# Editing a nanobody against a DUF503 domain-containing protein

Target, a DUF503 domain-containing protein: MRMWRSYESPVFGILMLEIKVQGAKSLKDRRQVFRSLQTLLRKRWNVSVTDLGPSGSWSDLAMAVGIVGSSFDSVEDTLSDVMRFLNMKEELSEFSIVRMKREVEKYDVF

Starting nanobody, numbered sequentially along the chain: QVQLVESGGGLVQAGGSLRLSCAASRRTSDTDTMAWFRQAPGKEREFVAKIQWLDGSTTYGDSVKGRFTISRDKGKNTVYLQMDSLKPEDTAVYYCAASNSWTKPVDPDVFEYWGQGTQVTVSS

Folding the sequences together gives this model.
Amino acid sequence: MRMWRSYESPVFGILMLEIKVQGAKSLKDRRQVFRSLQTLLRKRWNVSVTDLGPSGSWSDLAMAVGIVGSSFDSVEDTLSDVMRFLNMKEELSEFSIVRMKREVEKYDVF
Amino acid sequence: QVQLVESGGGLVQAGGSLRLSCAASRRTSDTDTMAWFRQAPGKEREFVAKIQWLDGSTTYGDSVKGRFTISRDKGKNTVYLQMDSLKPEDTAVYYCAASNSWTKPVDPDVFEYWGQGTQVTVSS
């Protein structure tokens, strides 16, 4: 007996950012900026957020934000909203976003 | 793979206008940032304008701000550069470029895809 299967394909989106922490005096200052952003983003969206380094820098912070969904449109809309939110925080905070990279991919299911 | 094809270049008198077009072969994350650059003989490539495909936000080079307007037509996967109040110093080959990235300041090296360029010549 043939079983009919119809699955949505997962879509993965990632946003990578390079940030300069203004006025940093220690690794603690950098860590506080990252943890604040991570908390704010995860509070508003179902996203993963991770620190990419570099290790030992007081002022340089690379980070990534990842999301999985079931359509290109929903993943792209969420990452656009995340980027808009981060731009607003940049205007009100002591950091600058100096580089962005964005990828959205559809994956085969099983 | 994204292919970019520019059109609309030509010869125009100072004070005149031209509209450049750049058609992308497909819409993907690789076209999230679309930009125009220009290069005059013996000079470095200069950033002209960029547009973010998804929200339409724009950034302009200082030398063209107020005179040039970048826009997009999502239905045609095409970006435009409206160039008004043209000056002889605007004479250059204009290139369309695409990337999934941007930097501050704009770094041409993050743009993976480039058109072949279109000549714009502004006579006095």

All structures and effects on binding are computed, reflecting a prediction model's assessment of the interface rather than any measurement.

## 1. Asn100Arg + Ser101Asp

In the binder's CDR3, Asn100 and Ser101 both rest against target Lys101, and Asn100 hydrogen-bonds to the backbone of target Arg102. The variant comes out far behind the starting template in the prediction. No reliable binding mode emerges. Arginine may be repelled by this basic strand, but the two edits cannot be separated.

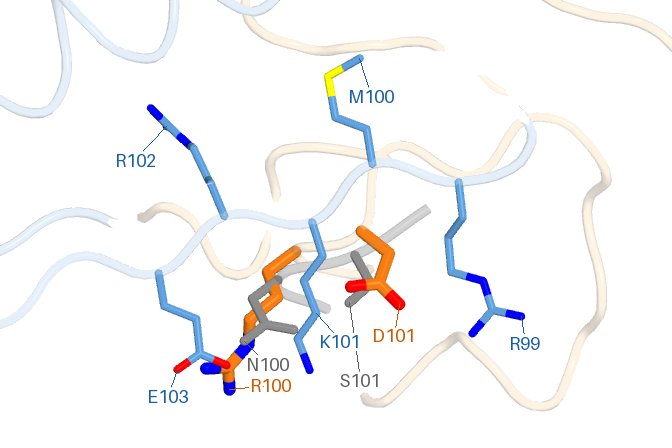
Asn100Arg + Ser101Asp near target Lys101 and Arg102, with old side chains gray, new ones orange and target residues blue. Dashes in these pictures mark polar contacts in a single prediction; the description keeps to bonds found in a majority of the models.

## 2. Leu54Phe

Leu54, in CDR2, only grazes target Glu76, Ser80 and Arg102. Phenylalanine comes out ahead in the prediction and enters the template. It lies against target Met83, Arg84 and Met100, with a backbone hydrogen bond to Arg84. The larger ring probably reaches nonpolar surface that leucine misses, offsetting some lost contacts at binder Asn100 and Ser101.

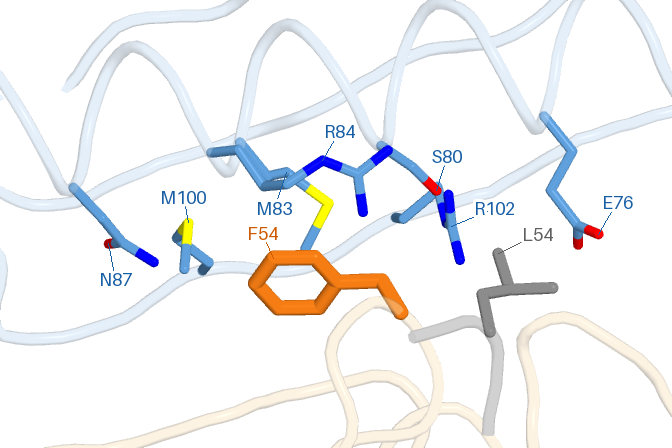
Leu54Phe beside target Met83, Arg84 and Met100.

## 3. Ser29Lys + Thr103Asn

Ser29, in CDR1, touches target Arg102 and hydrogen-bonds to its backbone, while CDR3's Thr103 leans on target Arg99. The prediction puts this pair far behind. Lys29 forms a salt bridge with target Glu103, and Asn103 still meets Arg99. However, binder Arg27 loses its salt bridge and binder Asn100 its backbone pairing, so the new charge pair apparently fails to compensate.

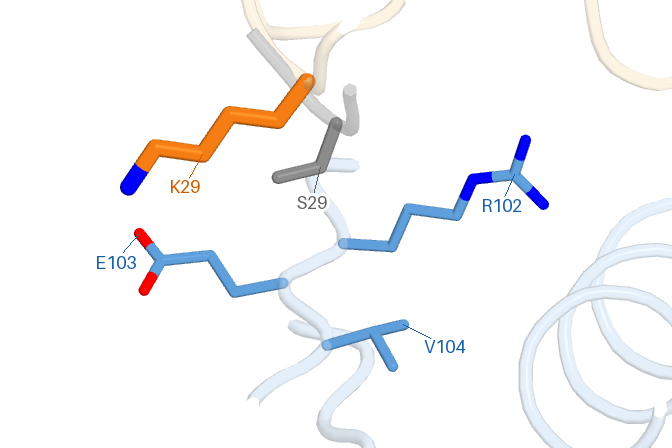
Ser29Lys near target Arg102, Glu103 and Val104.

## 4. Arg27Leu

Arg27, in CDR1, forms a salt bridge with target Glu76 but also sits near the like-charged target Arg102. With leucine, the design falls far behind in the prediction. Leu27 makes no lasting contact, and binder Ser29 loses its hydrogen bond. Attraction to the acidic helix seems to matter more than relief from repulsion.

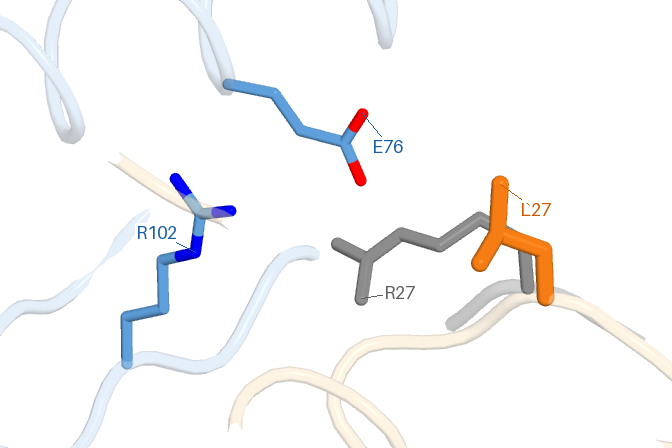
Arg27Leu near target Glu76 and Arg102.

## 5. Asp32Trp + Trp102Ile

CDR1's Asp32 pairs with target Arg102 while lying near the like-charged Glu76. CDR3's Trp102 covers target Ile97 through Met100, bonding backbone to backbone with Met100. This variant comes out far behind in the prediction. The binder shifts, Trp32 finds no stable partner, and Ile102 keeps only the backbone bond. Losing the broad ring at 102 is a plausible cause, though either edit could contribute.

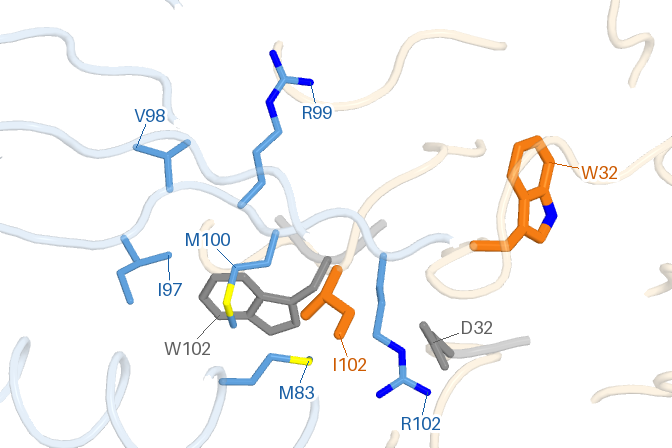
Asp32Trp + Trp102Ile with target Ile97 through Met100 and Arg102.

## 6. Phe54Ile

The template's Phe54 contacts target Met83, Arg84 and Met100. Isoleucine lands behind it in the prediction. Ile54 keeps the backbone bond to Arg84 and touches target Ser80, Met83 and Arg102, but no longer Met100, and binder Arg27 loses its salt bridge. A short, branched side chain probably covers this surface less well than a ring.

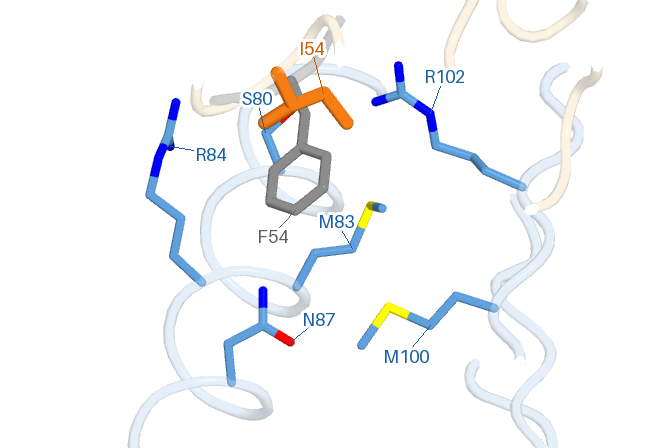
Phe54Ile among target Ser80, Met83, Arg84 and Met100.

## 7. Asn100Gln

Binder Asn100 rests on target Lys101 and pairs with the backbone of target Arg102. The prediction places glutamine far behind. Gln100 touches and hydrogen-bonds to Lys101, but the backbone pairing disappears, and binder Phe54 loses its packing against the helix. One extra methylene may be enough to displace the loop from the strand.

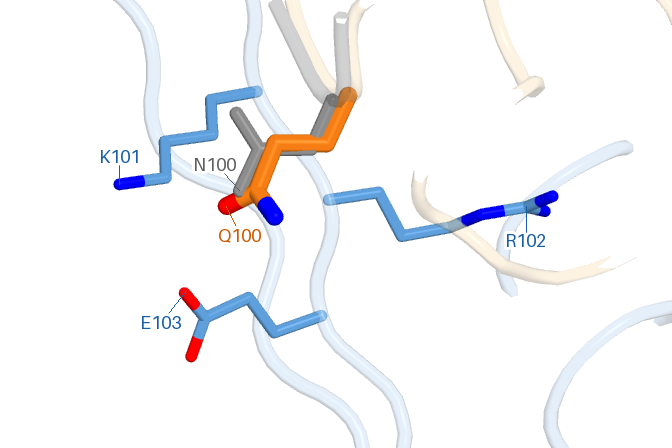
Asn100Gln beside target Lys101 and Arg102.

## 8. Ser101Tyr + Val110Tyr

In CDR3, Ser101 lightly brushes target Arg99 through Lys101, and Val110 just reaches Arg99. The two tyrosines come out far behind in the prediction. Tyr101 settles against target Arg99 and Lys101, while Tyr110 remains marginal. Binder Asn100 loses both its packing and its backbone pairing, suggesting that the added bulk disturbs the loop's fit.

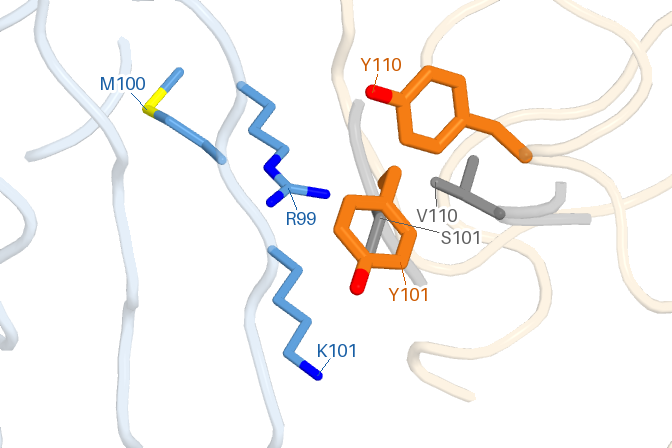
Ser101Tyr + Val110Tyr near target Arg99, Met100 and Lys101.

## 9. Arg27Lys + Asn100Gln

Binder Arg27 bridges to target Glu76, and binder Asn100 contacts target Lys101 and Arg102. Editing both leaves the design far behind in the prediction. The model finds no dependable placement. Asn100Gln is already costly alone, so this variant says little about whether lysine can replace arginine.

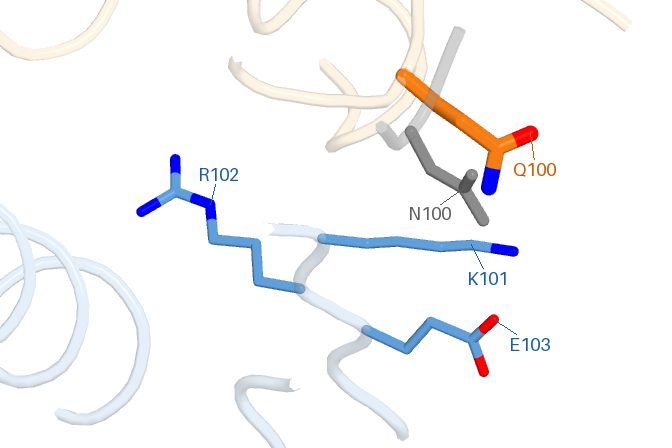
Asn100Gln with target Lys101, Arg102 and Glu103.

## 10. Val110Asn

Binder Val110 makes only glancing contact with target Arg99. Asparagine comes out behind in the prediction. Asn110 has no persistent target contact, and binder Ser29 loses its hydrogen bond. These contacts do not clearly explain the result; valine may help shape CDR3.

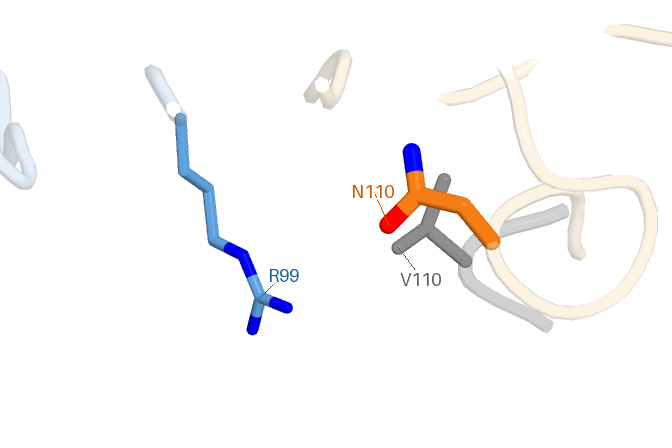
Val110Asn near target Arg99.

## 11. Lys104Ile + Val110Thr

CDR3's Lys104 forms a salt bridge with target Glu90 and a backbone bond with target Val98, while Val110 skims target Arg99. In the prediction, the variant trails far behind. It has no well-defined position on the target. Isoleucine cannot pair with Glu90, a likely cost, although this variant does not isolate it.

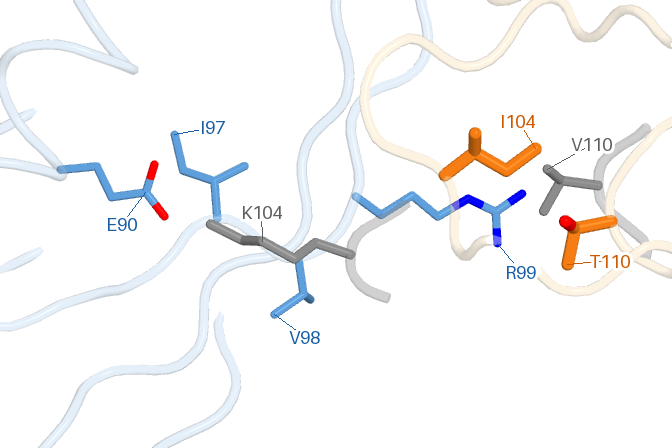
Lys104Ile + Val110Thr laid onto the template's pose, near target Glu90, Val98 and Arg99.

## 12. Asp32Ser + Phe54Trp

Binder Asp32 sits between target Arg102, which attracts it, and Glu76, which repels it. Phe54 lies against target Met83, Arg84 and Met100. This variant comes out ahead in the prediction, and both edits join the template.

Ser32 rests against target Arg102, and Trp54 occupies a different patch, at target Phe72 and Glu76. Binder Ser29 trades its bond with Arg102 for contacts with target Glu103 and Val104, while binder Arg27 leaves Glu76. Aromatic packing and removal of a negative charge near Glu76 may both help, but neither edit is tested alone.

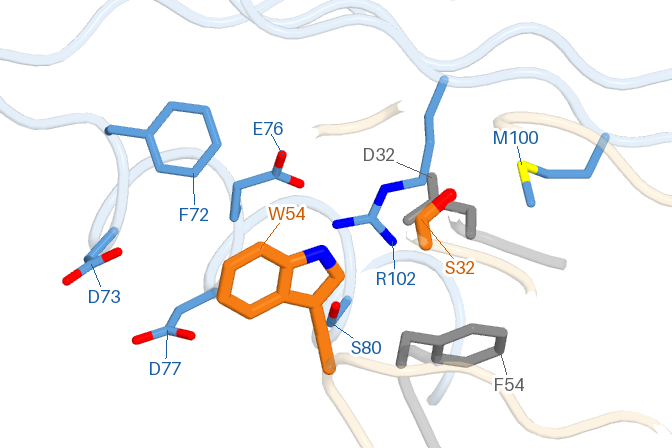
Asp32Ser + Phe54Trp among target Phe72, Glu76 and Arg102.

## 13. Ser29Val + Trp54Val

Binder Ser29 now touches target Glu103 and hydrogen-bonds to target Glu76 and the Val104 backbone. Trp54 covers target Phe72 and Glu76. Two valines put the design far behind in the prediction. No convincing complex forms. Removing the hydroxyl, the large ring or both could be responsible.

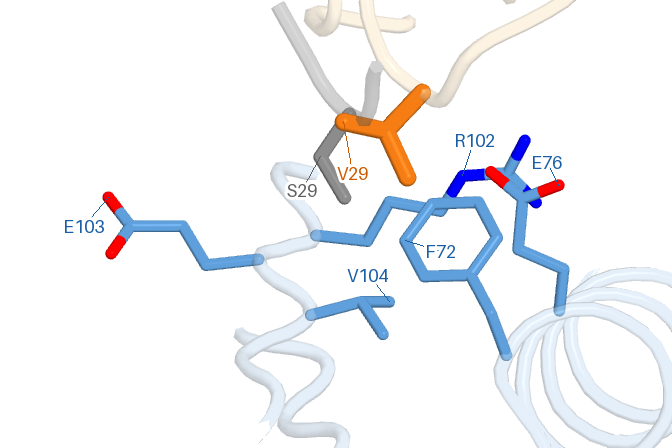
Ser29Val near target Glu76, Glu103 and Val104.

## 14. Lys104Ile

Binder Lys104 pairs with target Glu90 and hydrogen-bonds to the backbones of target Ile97 and Val98. On its own, isoleucine comes out far behind in the prediction. The binder again lacks a reliable placement, supporting the inference that lysine's long, charged side chain anchors this end of the loop.

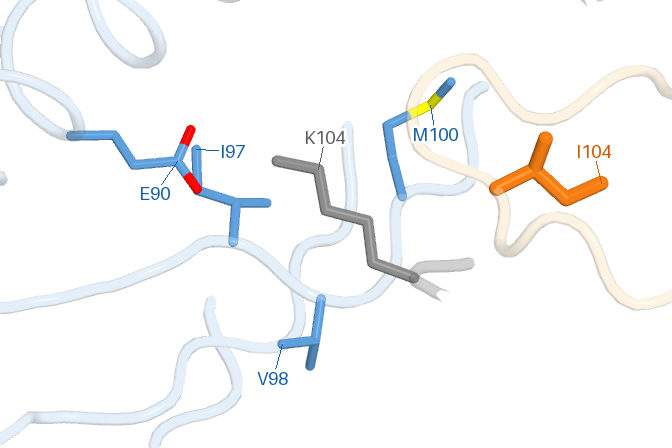
Lys104Ile laid onto the template's pose, near target Glu90, Ile97 and Val98.

## 15. Thr33Ser

Thr33, in CDR1, scarcely reaches target Met100. The prediction ranks serine far behind. No credible binding arrangement results, which so faint a contact does not explain. Threonine's methyl group may support the binder's own loop structure.

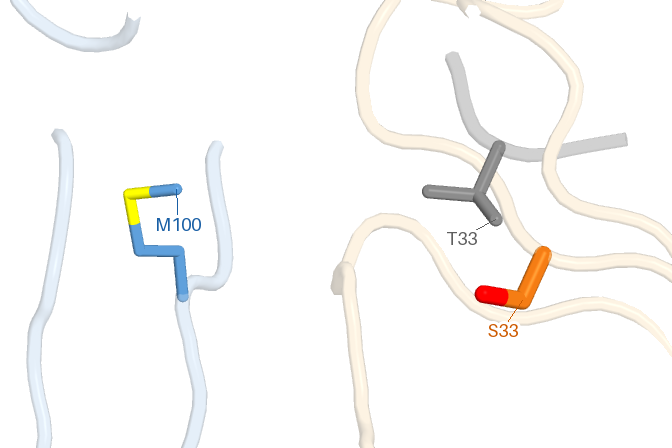
Thr33Ser near target Met100.

## 16. Trp102Leu

Binder Trp102 spreads over target Ile97, Arg99 and Met100 and bonds to the Met100 backbone. Leucine finishes far behind in the prediction. The model cannot place the binder with confidence. As with isoleucine earlier, a smaller aliphatic side chain probably cannot replace the broad indole surface.

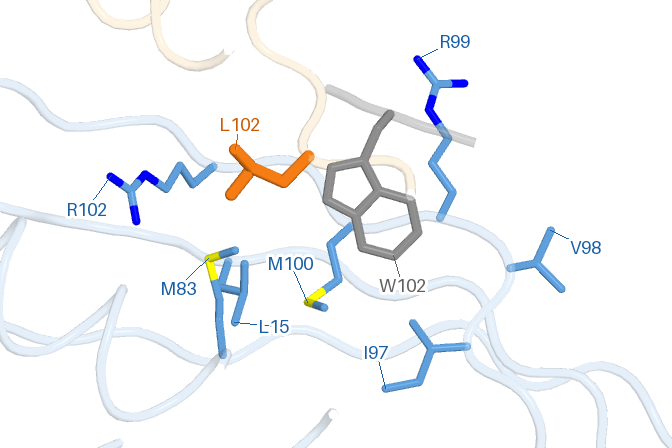
Trp102Leu beside target Ile97, Arg99 and Met100.

## The final design and what the target favors

The best design is variant 12, which differs from the start by Asp32Ser + Leu54Trp. It comes out ahead of the start in the prediction, with moderate confidence in its interface.

Final nanobody: QVQLVESGGGLVQAGGSLRLSCAASRRTSDTSTMAWFRQAPGKEREFVAKIQWWDGSTTYGDSVKGRFTISRDKGKNTVYLQMDSLKPEDTAVYYCAASNSWTKPVDPDVFEYWGQGTQVTVSS

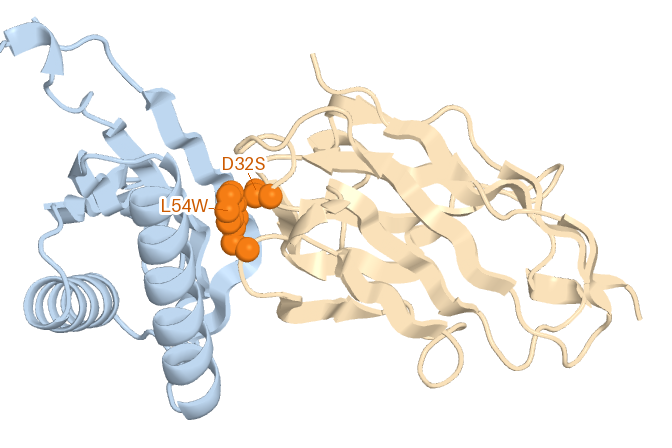
The final complex, with the target pale blue, the binder pale orange and the side chains that differ from the start as orange spheres.

The predictions favor a CDR3 that pairs with the backbone of the target strand from Ile97 to Arg102. On the binder, that means a compact asparagine at 100, a broad tryptophan at 102 and a lysine at 104 to reach target Glu90. Ser101 and Thr103 add packing, though neither is edited alone.

Beside the target helix, the predictions favor an aromatic residue at binder position 54, with tryptophan against target Phe72 and Glu76 when serine occupies 32. They also favor keeping binder Arg27, whose final salt bridge is with target Asp73, and, less certainly, a small hydrogen-bonding residue at 29.

The changes to avoid, by these predictions, are lengthening residue 100, replacing the rings at 54 or 102 with aliphatic side chains, and removing the positive charge at 27 or 104. Binder Thr33 and Val110 also appear worth keeping, although they hardly touch the target.